Biochemist: The target is a bacterial L-serine dehydratase: MFTYEYTTLRELQEHADQSGLTLSEVVVRHEMETAEASETDVRALMASRLDVFRESVAAGLNDTGRSVSGLVGGDAAKLQAQQALLLGPLAHKAAVYALAVSEANAKMFKVVACPTAGSCGIVPAVLMAAAEELEATEEQRVNALFTAAGIGAVVSRNATVAGAVGGCQAECGTAAGMAAAAVAELAGGSNEAVMHAFALCLKNVLGLACDPVAGLVEVPCVKRNAVFAVMAVAAAEMALAGVRSVIPPDEVIEAMAEIGRLMPVALKETSDGGLAKTKTGKEITKRLEKEMNKN

The starting design is an 86-residue minibinder: MTNKELAQFYIEVLEAKTKEEVKEVIKKYAKKSGNKELLLLLLKNTFISGDLFVEVGDEEDIAEYIIKSKDKQKDIKEAFKKYLSN

Here is the predicted structure of the unmutated complex.
């Protein structure tokens, strides 16, 4: 029935290659068919996500106060004020923006779940930092975001993006892989390079637990978003240079899904494992329980 | 809230049938814990996702998304139910 239907990354890429289209163009056409919407409407929706990205970054940089829990806040501004000592300009900016969006989320500012709210810092940070350094147009930014969304939809279909189901590999790992694919396309990568940027990125974090202290997407999650933004840039750089994943992208998704099924419940957002169960993690949880009960 | 109380909160929210019921569950647990904003943050970060992404900021956004996505949340609900059984 639909011309641009796909259920795997291989099928998504086949549509693009056979039609002489970019991956983003296939994703737009797929959405036009499934939503019965005009290209203008589909593109306008995604453009609004970019506006929220800008607002979230600005909120996180400008509001240096603590989060509701008191655990995070002000680190994006701190990193921005430090001239990059070890990272190049793009990666430093991506780390700053990822901290900013993640801190804004922790303060209940509006964010875009891409694919989730807990991973909301990664795609915006990588896309905005790369787009600024590459002087990308608004249209190029929208296109890159469609490519990220198309890949994320395949992950969601064939595995999960929820940390409570698949651990943080499924949540932040997927977001980082999506961001790597988006920036590889933004930088002029072939459809093949884009798919390998995703695979190279995601496969490095298979098995990553979802272990937020006190159940809050703050510790380790805010700083994890920043580290994963930098990893996404590294994966995209490798793919653009012709480095390829020996394991095909769809098989990385399959491996992630299997690992999620094998992962103990304690490591899937229950706060009963990992960092949440450390001495310090437990002390923080106990303190927050007292503070929540004071009212 | 303990980790088990938090899992129970999530299950009760996912069992609500209307946005108003979601808000009632949030109100119930906020009265007990004294911090509605932290409860909203927990829900935002646990449940919200979407294929063309989802803009989310406040309680209305959260409640609307949860009701609209209940069928997609079945696996998350089962995960927390299993956790409580242990």
């Amino acid at each position: 029935m639909f011309t641009y239907e796909y259920t795997t990354l291989r099928e998504l890429q086949e549509h693009a290659d056979q039609s002489g289209l970019t991956l983003s163009e296939v994703v737009v056409r797929h959405e036009m068919e499934t939503a019965e919407a005009s290209e203008t409407d589909v593109r306008a929706l995604m453009a609004s996500r970019l506006d929220v990205f800008r607002e979230s970054v600005a909120a996180g940089l400008n509001d240096t106060g603590r989060s509701v829990s008191g655990l995070v806040g002000g680190d994006a501004a701190k990193l921005q004020a430090q001239q990059a000592l070890l990272l190049g300009p793009l990666a430093h900016k991506a780390a700053v923006y990822a901290l900013a969006v993640s801190e804004a989320n922790a303060k209940m500012f509006k964010v875009v779940a891409c694919p989730t709210a807990g991973s909301c810092g990664i795609v915006p940070a990588v896309l905005m930092a790369a787009a600024e350094e590459l002087e990308a147009t608004e249209e190029q930014r929208v296109n890159a975001l469609f490519t990220a969304a198309g890949i994320g939809a395949v992950v969601s279909r064939n595995a999960t993006v929820a940390g409570a189901v698949g651990g943080c590999q499924a949540e932040c790992g997927t977001a980082a892989g999506m961001a790597a694919a988006a920036v590889a396309e933004l930088a002029g990568g072939s459809n093949e390079a884009v798919m390998h940027a995703f695979a190279l990125c995601l496969k490095n974090v298979l098995g990553l637990a979802c272990d937020p202290v006190a159940g809050l997407v703050e510790v380790p999650c805010v700083k994890r978003n920043a580290v994963f933004a930098v990893m996404a840039v590294a994966a995209a750089e490798m793919a653009l240079a012709g480095v390829r994943s020996v394991i095909p992208p769809d098989e990385v998704i399959e491996a992630m899904a299997e690992i999620g099924r094998l992962m103990p419940v304690a490591l899937k957002e229950t706060s009963d494992g990992g960092l949440a169960k450390t001495k310090t993690g437990k002390e923080i949880t106990k303190r927050l329980e007292k503070e929540m009960n004071k009212n | 809230m303990t980790n088990k109380e938090l899992a129970q909160f999530y299950i009760e929210v996912l069992e609500a049938k209307t946005k108003e019921e979601v808000k009632e569950v949030i109100k119930k647990y906020a009265k007990k814990s004294g911090n509605k904003e932290l409860l909203l943050l927990l829900l935002k970060n646990t449940f919200i996702s979407g294929d063309l992404f989802v803009e989310v900021g406040d309680e209305e956004d959260i409640a609307e998304y949860i009701i609209k996505s209940k069928d997609k949340q079945k696996d998350i609900k089962e995960a927390f139910k299993k956790y409580l059984s242990n």

Where do they meet?

Structural biologist: Binder helix 3 lies against target N105, M108 and L216. The following loop runs along the target backbone from V111 to A117, beside a hydrophobic pocket lined by M46, C114, L145 and A149. Helix 4 covers target A164, V265 and T270. All structures and affinity outcomes here are predictions, with no measurements behind them.

Biochemist: What does A79→V do in binder helix 4?

Structural biologist: It is expected to enhance affinity. Alanine only grazes target A164 and V265, whereas valine reaches target K268, probably filling spare room with its extra methyl groups. This mutant becomes the current lead.

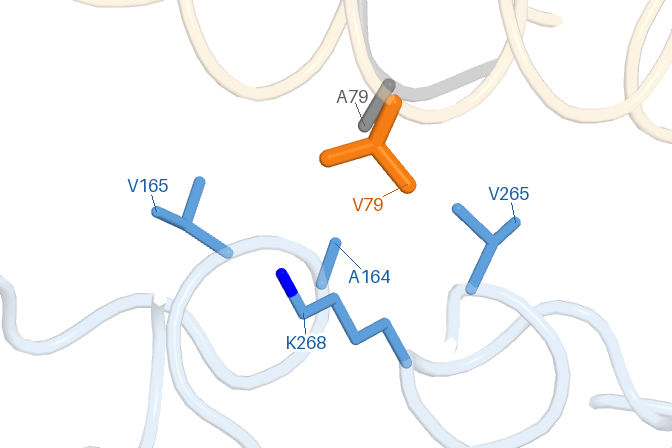
A79→V near target A164, V265 and K268, with the old side chain gray, the new one orange and target residues blue. Here and below, any dashes link polar atoms that lie close in one sampled model; the text goes by what most predictions agree on, which may be fewer bonds.

Biochemist: What about S49→V/V79→A?

Structural biologist: That pair is expected to reduce affinity, so the lead stays. Loop residue 49 trades target T116 for V161, and alanine at 79 gives up target K268. Undoing the earlier gain plausibly contributes, leaving the loop swap's own effect uncertain.

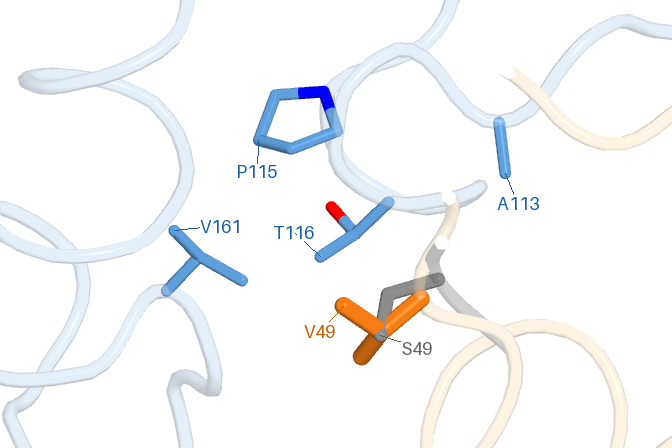
S49→V near target P115, T116 and V161.

Biochemist: And N35→Y/T46→N/G50→W/I76→M?

Structural biologist: A large reduction in affinity is expected. In the lead, N35 touches target M292, T46 hydrogen-bonds to target E269, G50 pairs with the target's P115 backbone, and I76 rests around target A164. The mutant cannot be placed reliably, so its contacts offer no explanation. Tryptophan might crowd the loop, but that is conjecture.

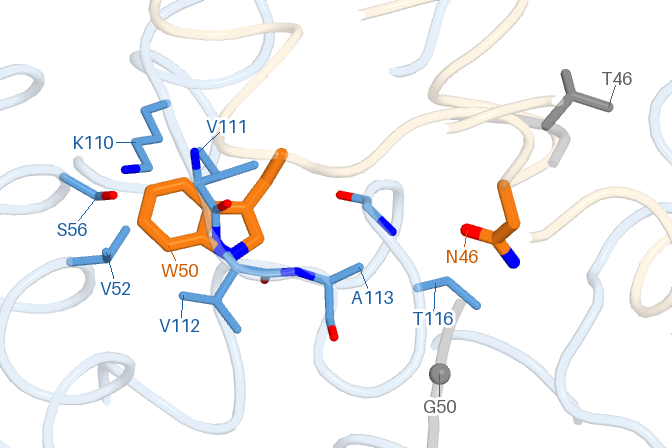
G50→W and T46→N laid onto the lead's pose, near target V111, A113, T116 and A117.

Biochemist: How does L41→F/N45→K/F53→L/E55→L fare?

Structural biologist: It is expected to reduce affinity sharply. In helix 3, F41 touches more of the target, and K45 exchanges a hydrogen bond to target N105 for a salt bridge to target E269, which binder T46 releases. In the loop, L53 contacts less of the pocket, and L55 forfeits salt bridges to target R49 and K110. The polar losses may outweigh the gains.

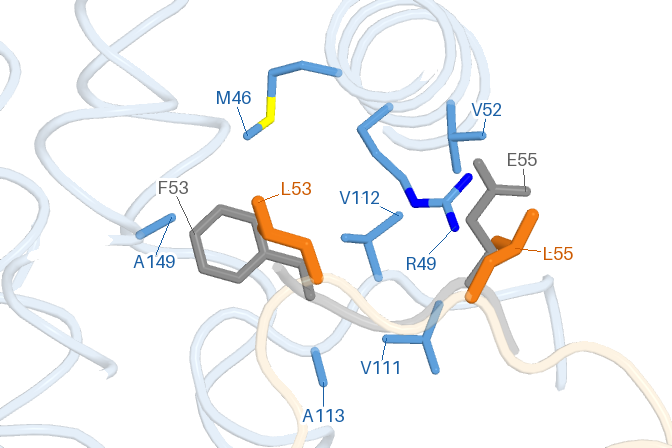
F53→L and E55→L near target M46, R49, V52 and A149.

Biochemist: What happens with G34→L/K44→W?

Structural biologist: Affinity is expected to fall. Loop residue 34 replaces a backbone hydrogen bond to target M292 with packing. Tryptophan at 44 keeps the bond to target N105 but leaves target M108 and F109 for V111 and A117. Either lost hydrogen bond could matter.

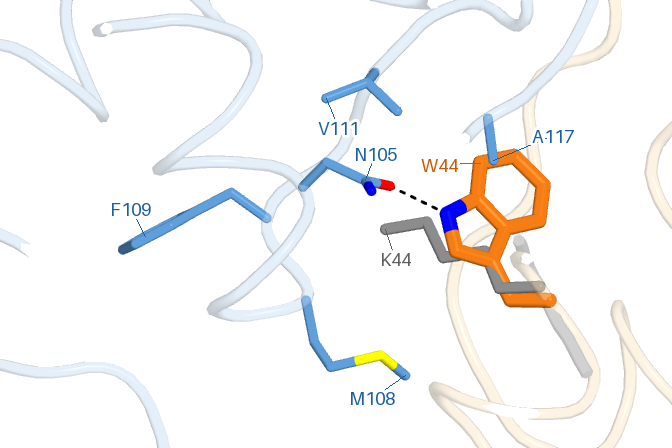
K44→W near target N105, M108, F109 and V111.

Biochemist: And L42→K/F53→K?

Structural biologist: Together they are expected to enhance affinity, and both enter the current lead. In helix 3, K42 stays against target G215 and L216 and adds a hydrogen bond to the target's A214 backbone. Binder residue 53 leaves the pocket to form a salt bridge with target E31. Binder L52 now occupies that pocket, touching the target's own F53 and pairing with its A113 backbone. This rearrangement may explain why losing an aromatic anchor is tolerated, though neither swap can be credited alone.

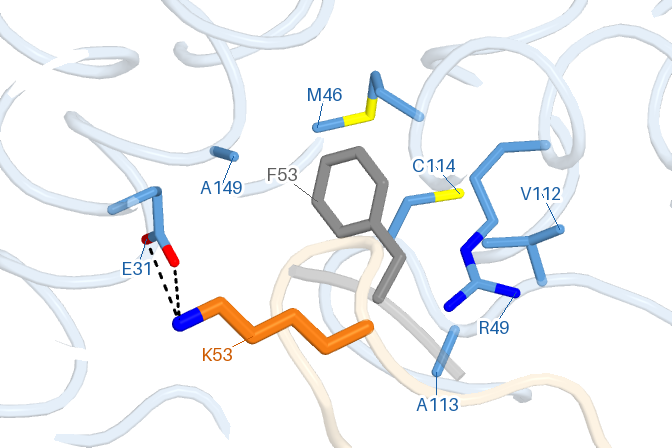
F53→K near target E31, M46, R49 and C114.

Biochemist: What comes of K44→Q/K53→I?

Structural biologist: This mutant is expected to reduce affinity greatly. Glutamine holds target N105 but loses the F109 backbone, and isoleucine cannot form the salt bridge to target E31. Binder I48 also loses its backbone bond to target A117. One or both lysines may help hold this stretch in place.

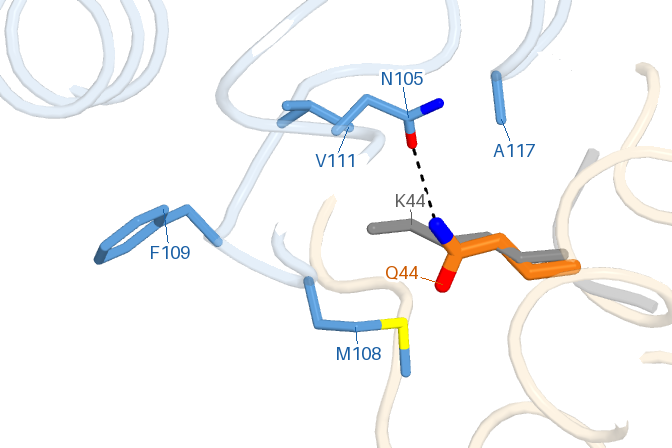
K44→Q near target N105, F109 and A117.

Biochemist: How about K44→R/G50→N/D51→E/V79→A?

Structural biologist: Reduced affinity is the expectation. R44 and N50 preserve their predecessors' hydrogen bonds, and E51 gains one to target S156, plus packing around G152. However, A79 again loses target K268, and binder N45, T46 and D75 shed contacts. Those losses may dominate.

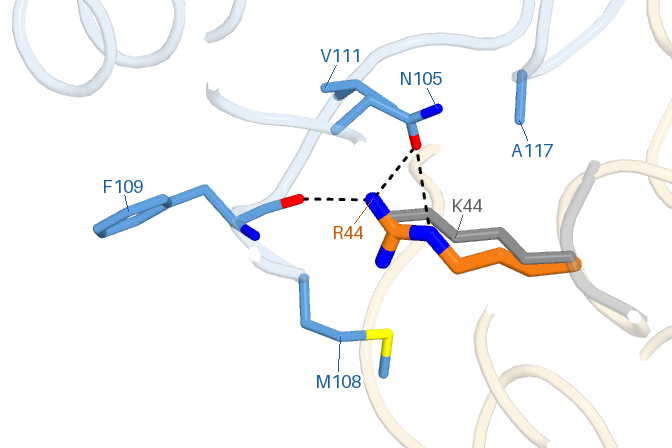
K44→R near target N105, M108 and F109.

Biochemist: What does L52→H do by itself?

Structural biologist: It is expected to reduce affinity. Leucine sits among target M46, F53, C114, L145, A148 and A149. Histidine retains only A149 and loses the backbone bonds to target R49 and A113. A polar ring probably suits this greasy pocket poorly.

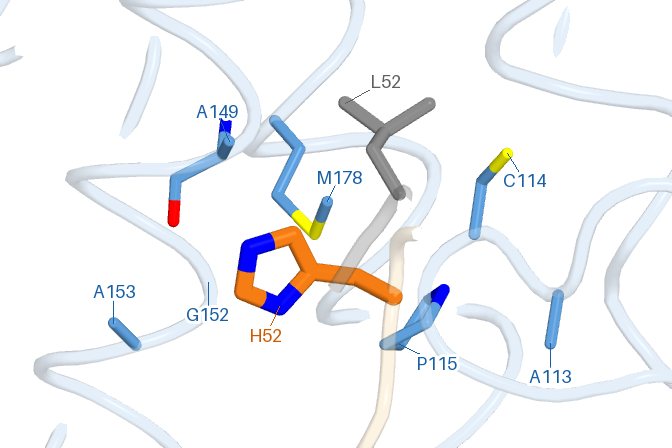
L52→H near target C114, A149 and A153.

Biochemist: And L52→P?

Structural biologist: Here too, affinity is expected to drop. Proline contacts target C114, L145, A149 and M178, but misses target M46 and F53, and the backbone bonds disappear. It has no amide hydrogen to donate and a shorter reach, so hydrophobicity alone seems insufficient.

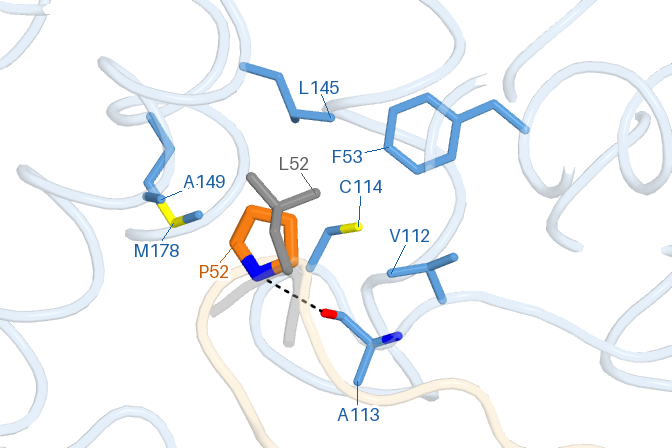
L52→P near target F53, C114, L145 and M178.

Biochemist: What about L38→M/S49→D?

Structural biologist: Affinity is expected to be essentially unchanged, and the lead stays. In helix 3, methionine keeps target V68, S69 and M292 but loses L216. Aspartate settles against target V161, which serine only brushed, while binder D51 gains hydrogen bonds to target P115 and A153. Gains and losses may cancel.

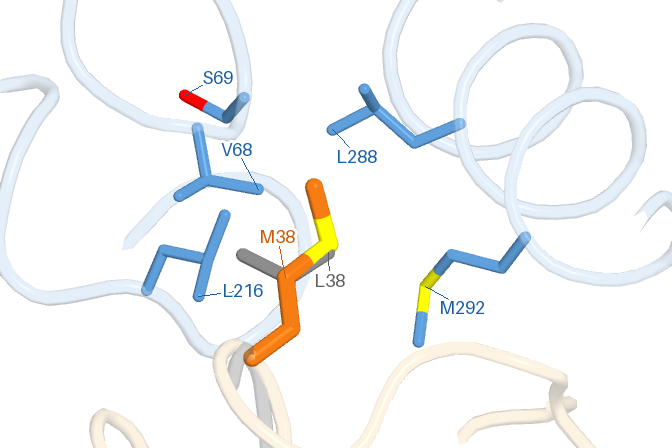
L38→M near target V68, S69, L216 and M292.

Biochemist: And F80→M/Y83→F, in helix 4?

Structural biologist: No appreciable change in affinity is expected, so neither is kept. M80 retains target T270 but not A164. F83 preserves the ring's contacts with target V265, T270 and D272 without the hydrogen bond to D272, suggesting that the hydroxyl contributes little.

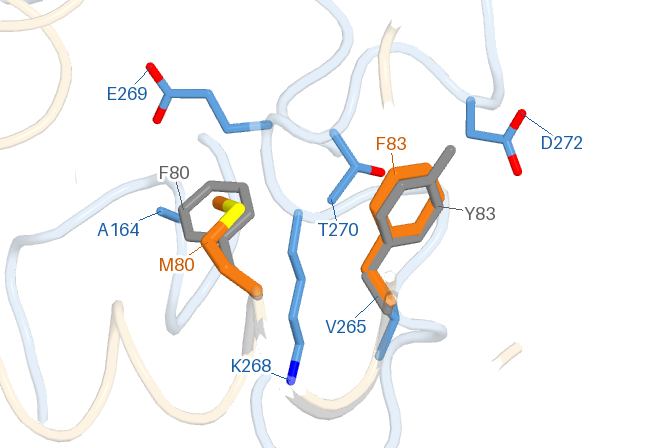
Y83→F and F80→M near target A164, V265, T270 and D272.

Biochemist: How does L52→V/F80→V compare?

Structural biologist: These swaps are expected to reduce affinity. V52 keeps the backbone bonds but no longer reaches target M46, F53 or A148. V80 loses target A164 and T270 and finds no lasting partner. Valine may be too short at either position or both.

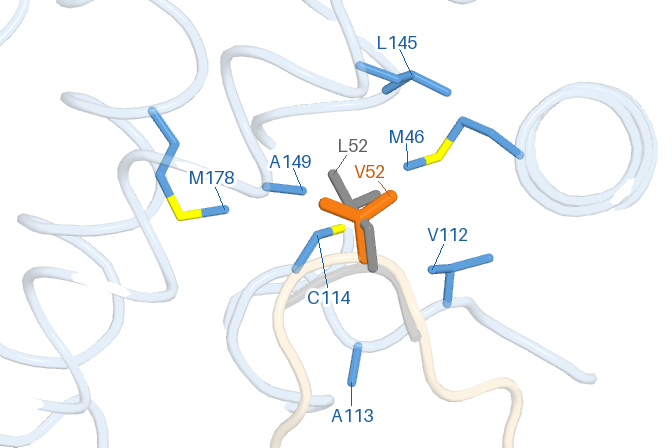
L52→V near target M46, C114, L145 and A149.

Biochemist: What happens with L6→S/Y10→K/E37→K/D51→P?

Structural biologist: The combination is expected to enhance affinity and becomes the current lead. In helix 1, K10 forms a salt bridge to target E269 where tyrosine had no stable contact, while S6 gives up only a glancing touch on target G215. K37 lies against target V68 and M108, as glutamate did. P51 nestles against target P115 and G152, where aspartate hardly engaged, and may stiffen the loop. The bridge and the proline are plausible contributors, but neither is isolated.

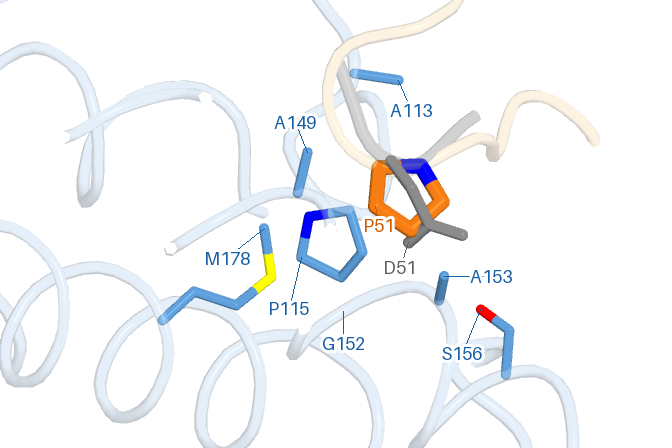
D51→P near target P115, G152 and A153.

Biochemist: And L52→Y/V56→I?

Structural biologist: That is expected to reduce affinity. Tyrosine keeps leucine's contacts and adds target V123 and M178, while I56 preserves the backbone bond to target V111. Binder P51 shifts from target P115 to A149. The contacts don't clearly explain the decline, though the larger ring might strain the fit.

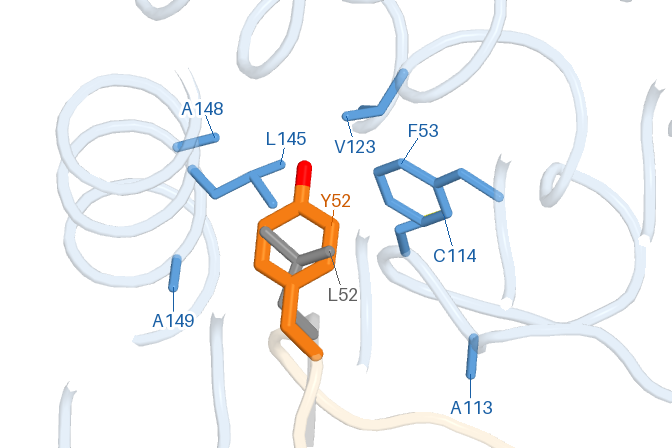
L52→Y near target F53, V123, L145 and A149.

Biochemist: Which design is best overall?

Structural biologist: The one carrying L6→S/Y10→K/E37→K/L42→K/D51→P/F53→K/A79→V. It is expected to have far higher affinity than the starting design, and its interface is confidently modelled.

Its sequence is: MTNKESAQFKIEVLEAKTKEEVKEVIKKYAKKSGNKKLLLLKLKNTFISGPLKVEVGDEEDIAEYIIKSKDKQKDIKEVFKKYLSN

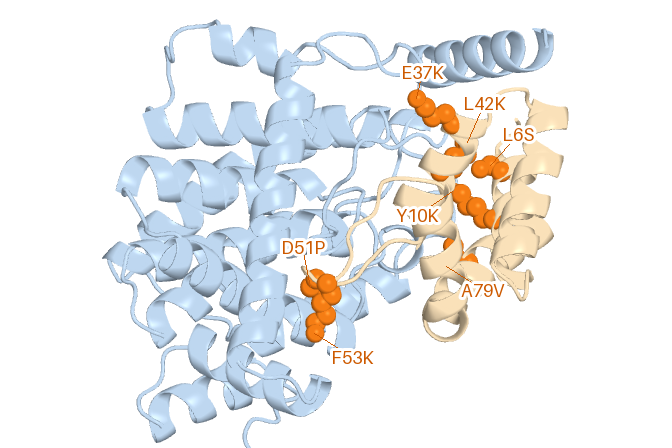
The final complex, with the target pale blue, the binder pale orange and side chains that differ from the start as orange spheres.

Biochemist: So what does this target want from a binder?

Structural biologist: The predictions favor an extended loop, binder residues 48 to 56, that pairs with the target backbone and puts leucine 52 in the hydrophobic pocket. Around it, the best design has proline at 51, lysine at 53 facing target E31, and glutamate at 55 facing target R49 and K110.

In helix 3, they favor hydrophobic side chains at 38 and 41 alongside hydrogen bonds from K42, K44, N45 and T46, with helix 1 supplying K10 near target E269. In helix 4, valine is preferred to alanine at 79, and sizeable hydrophobic or aromatic residues suit 80 and 83.

They disfavor histidine or proline at 52. Mutants that put valine or tyrosine there, replace K44 or remove the loop's salt bridges also have lower predicted affinity, though each carries other swaps too. Added bulk and extra contacts are no guarantee of a better prediction.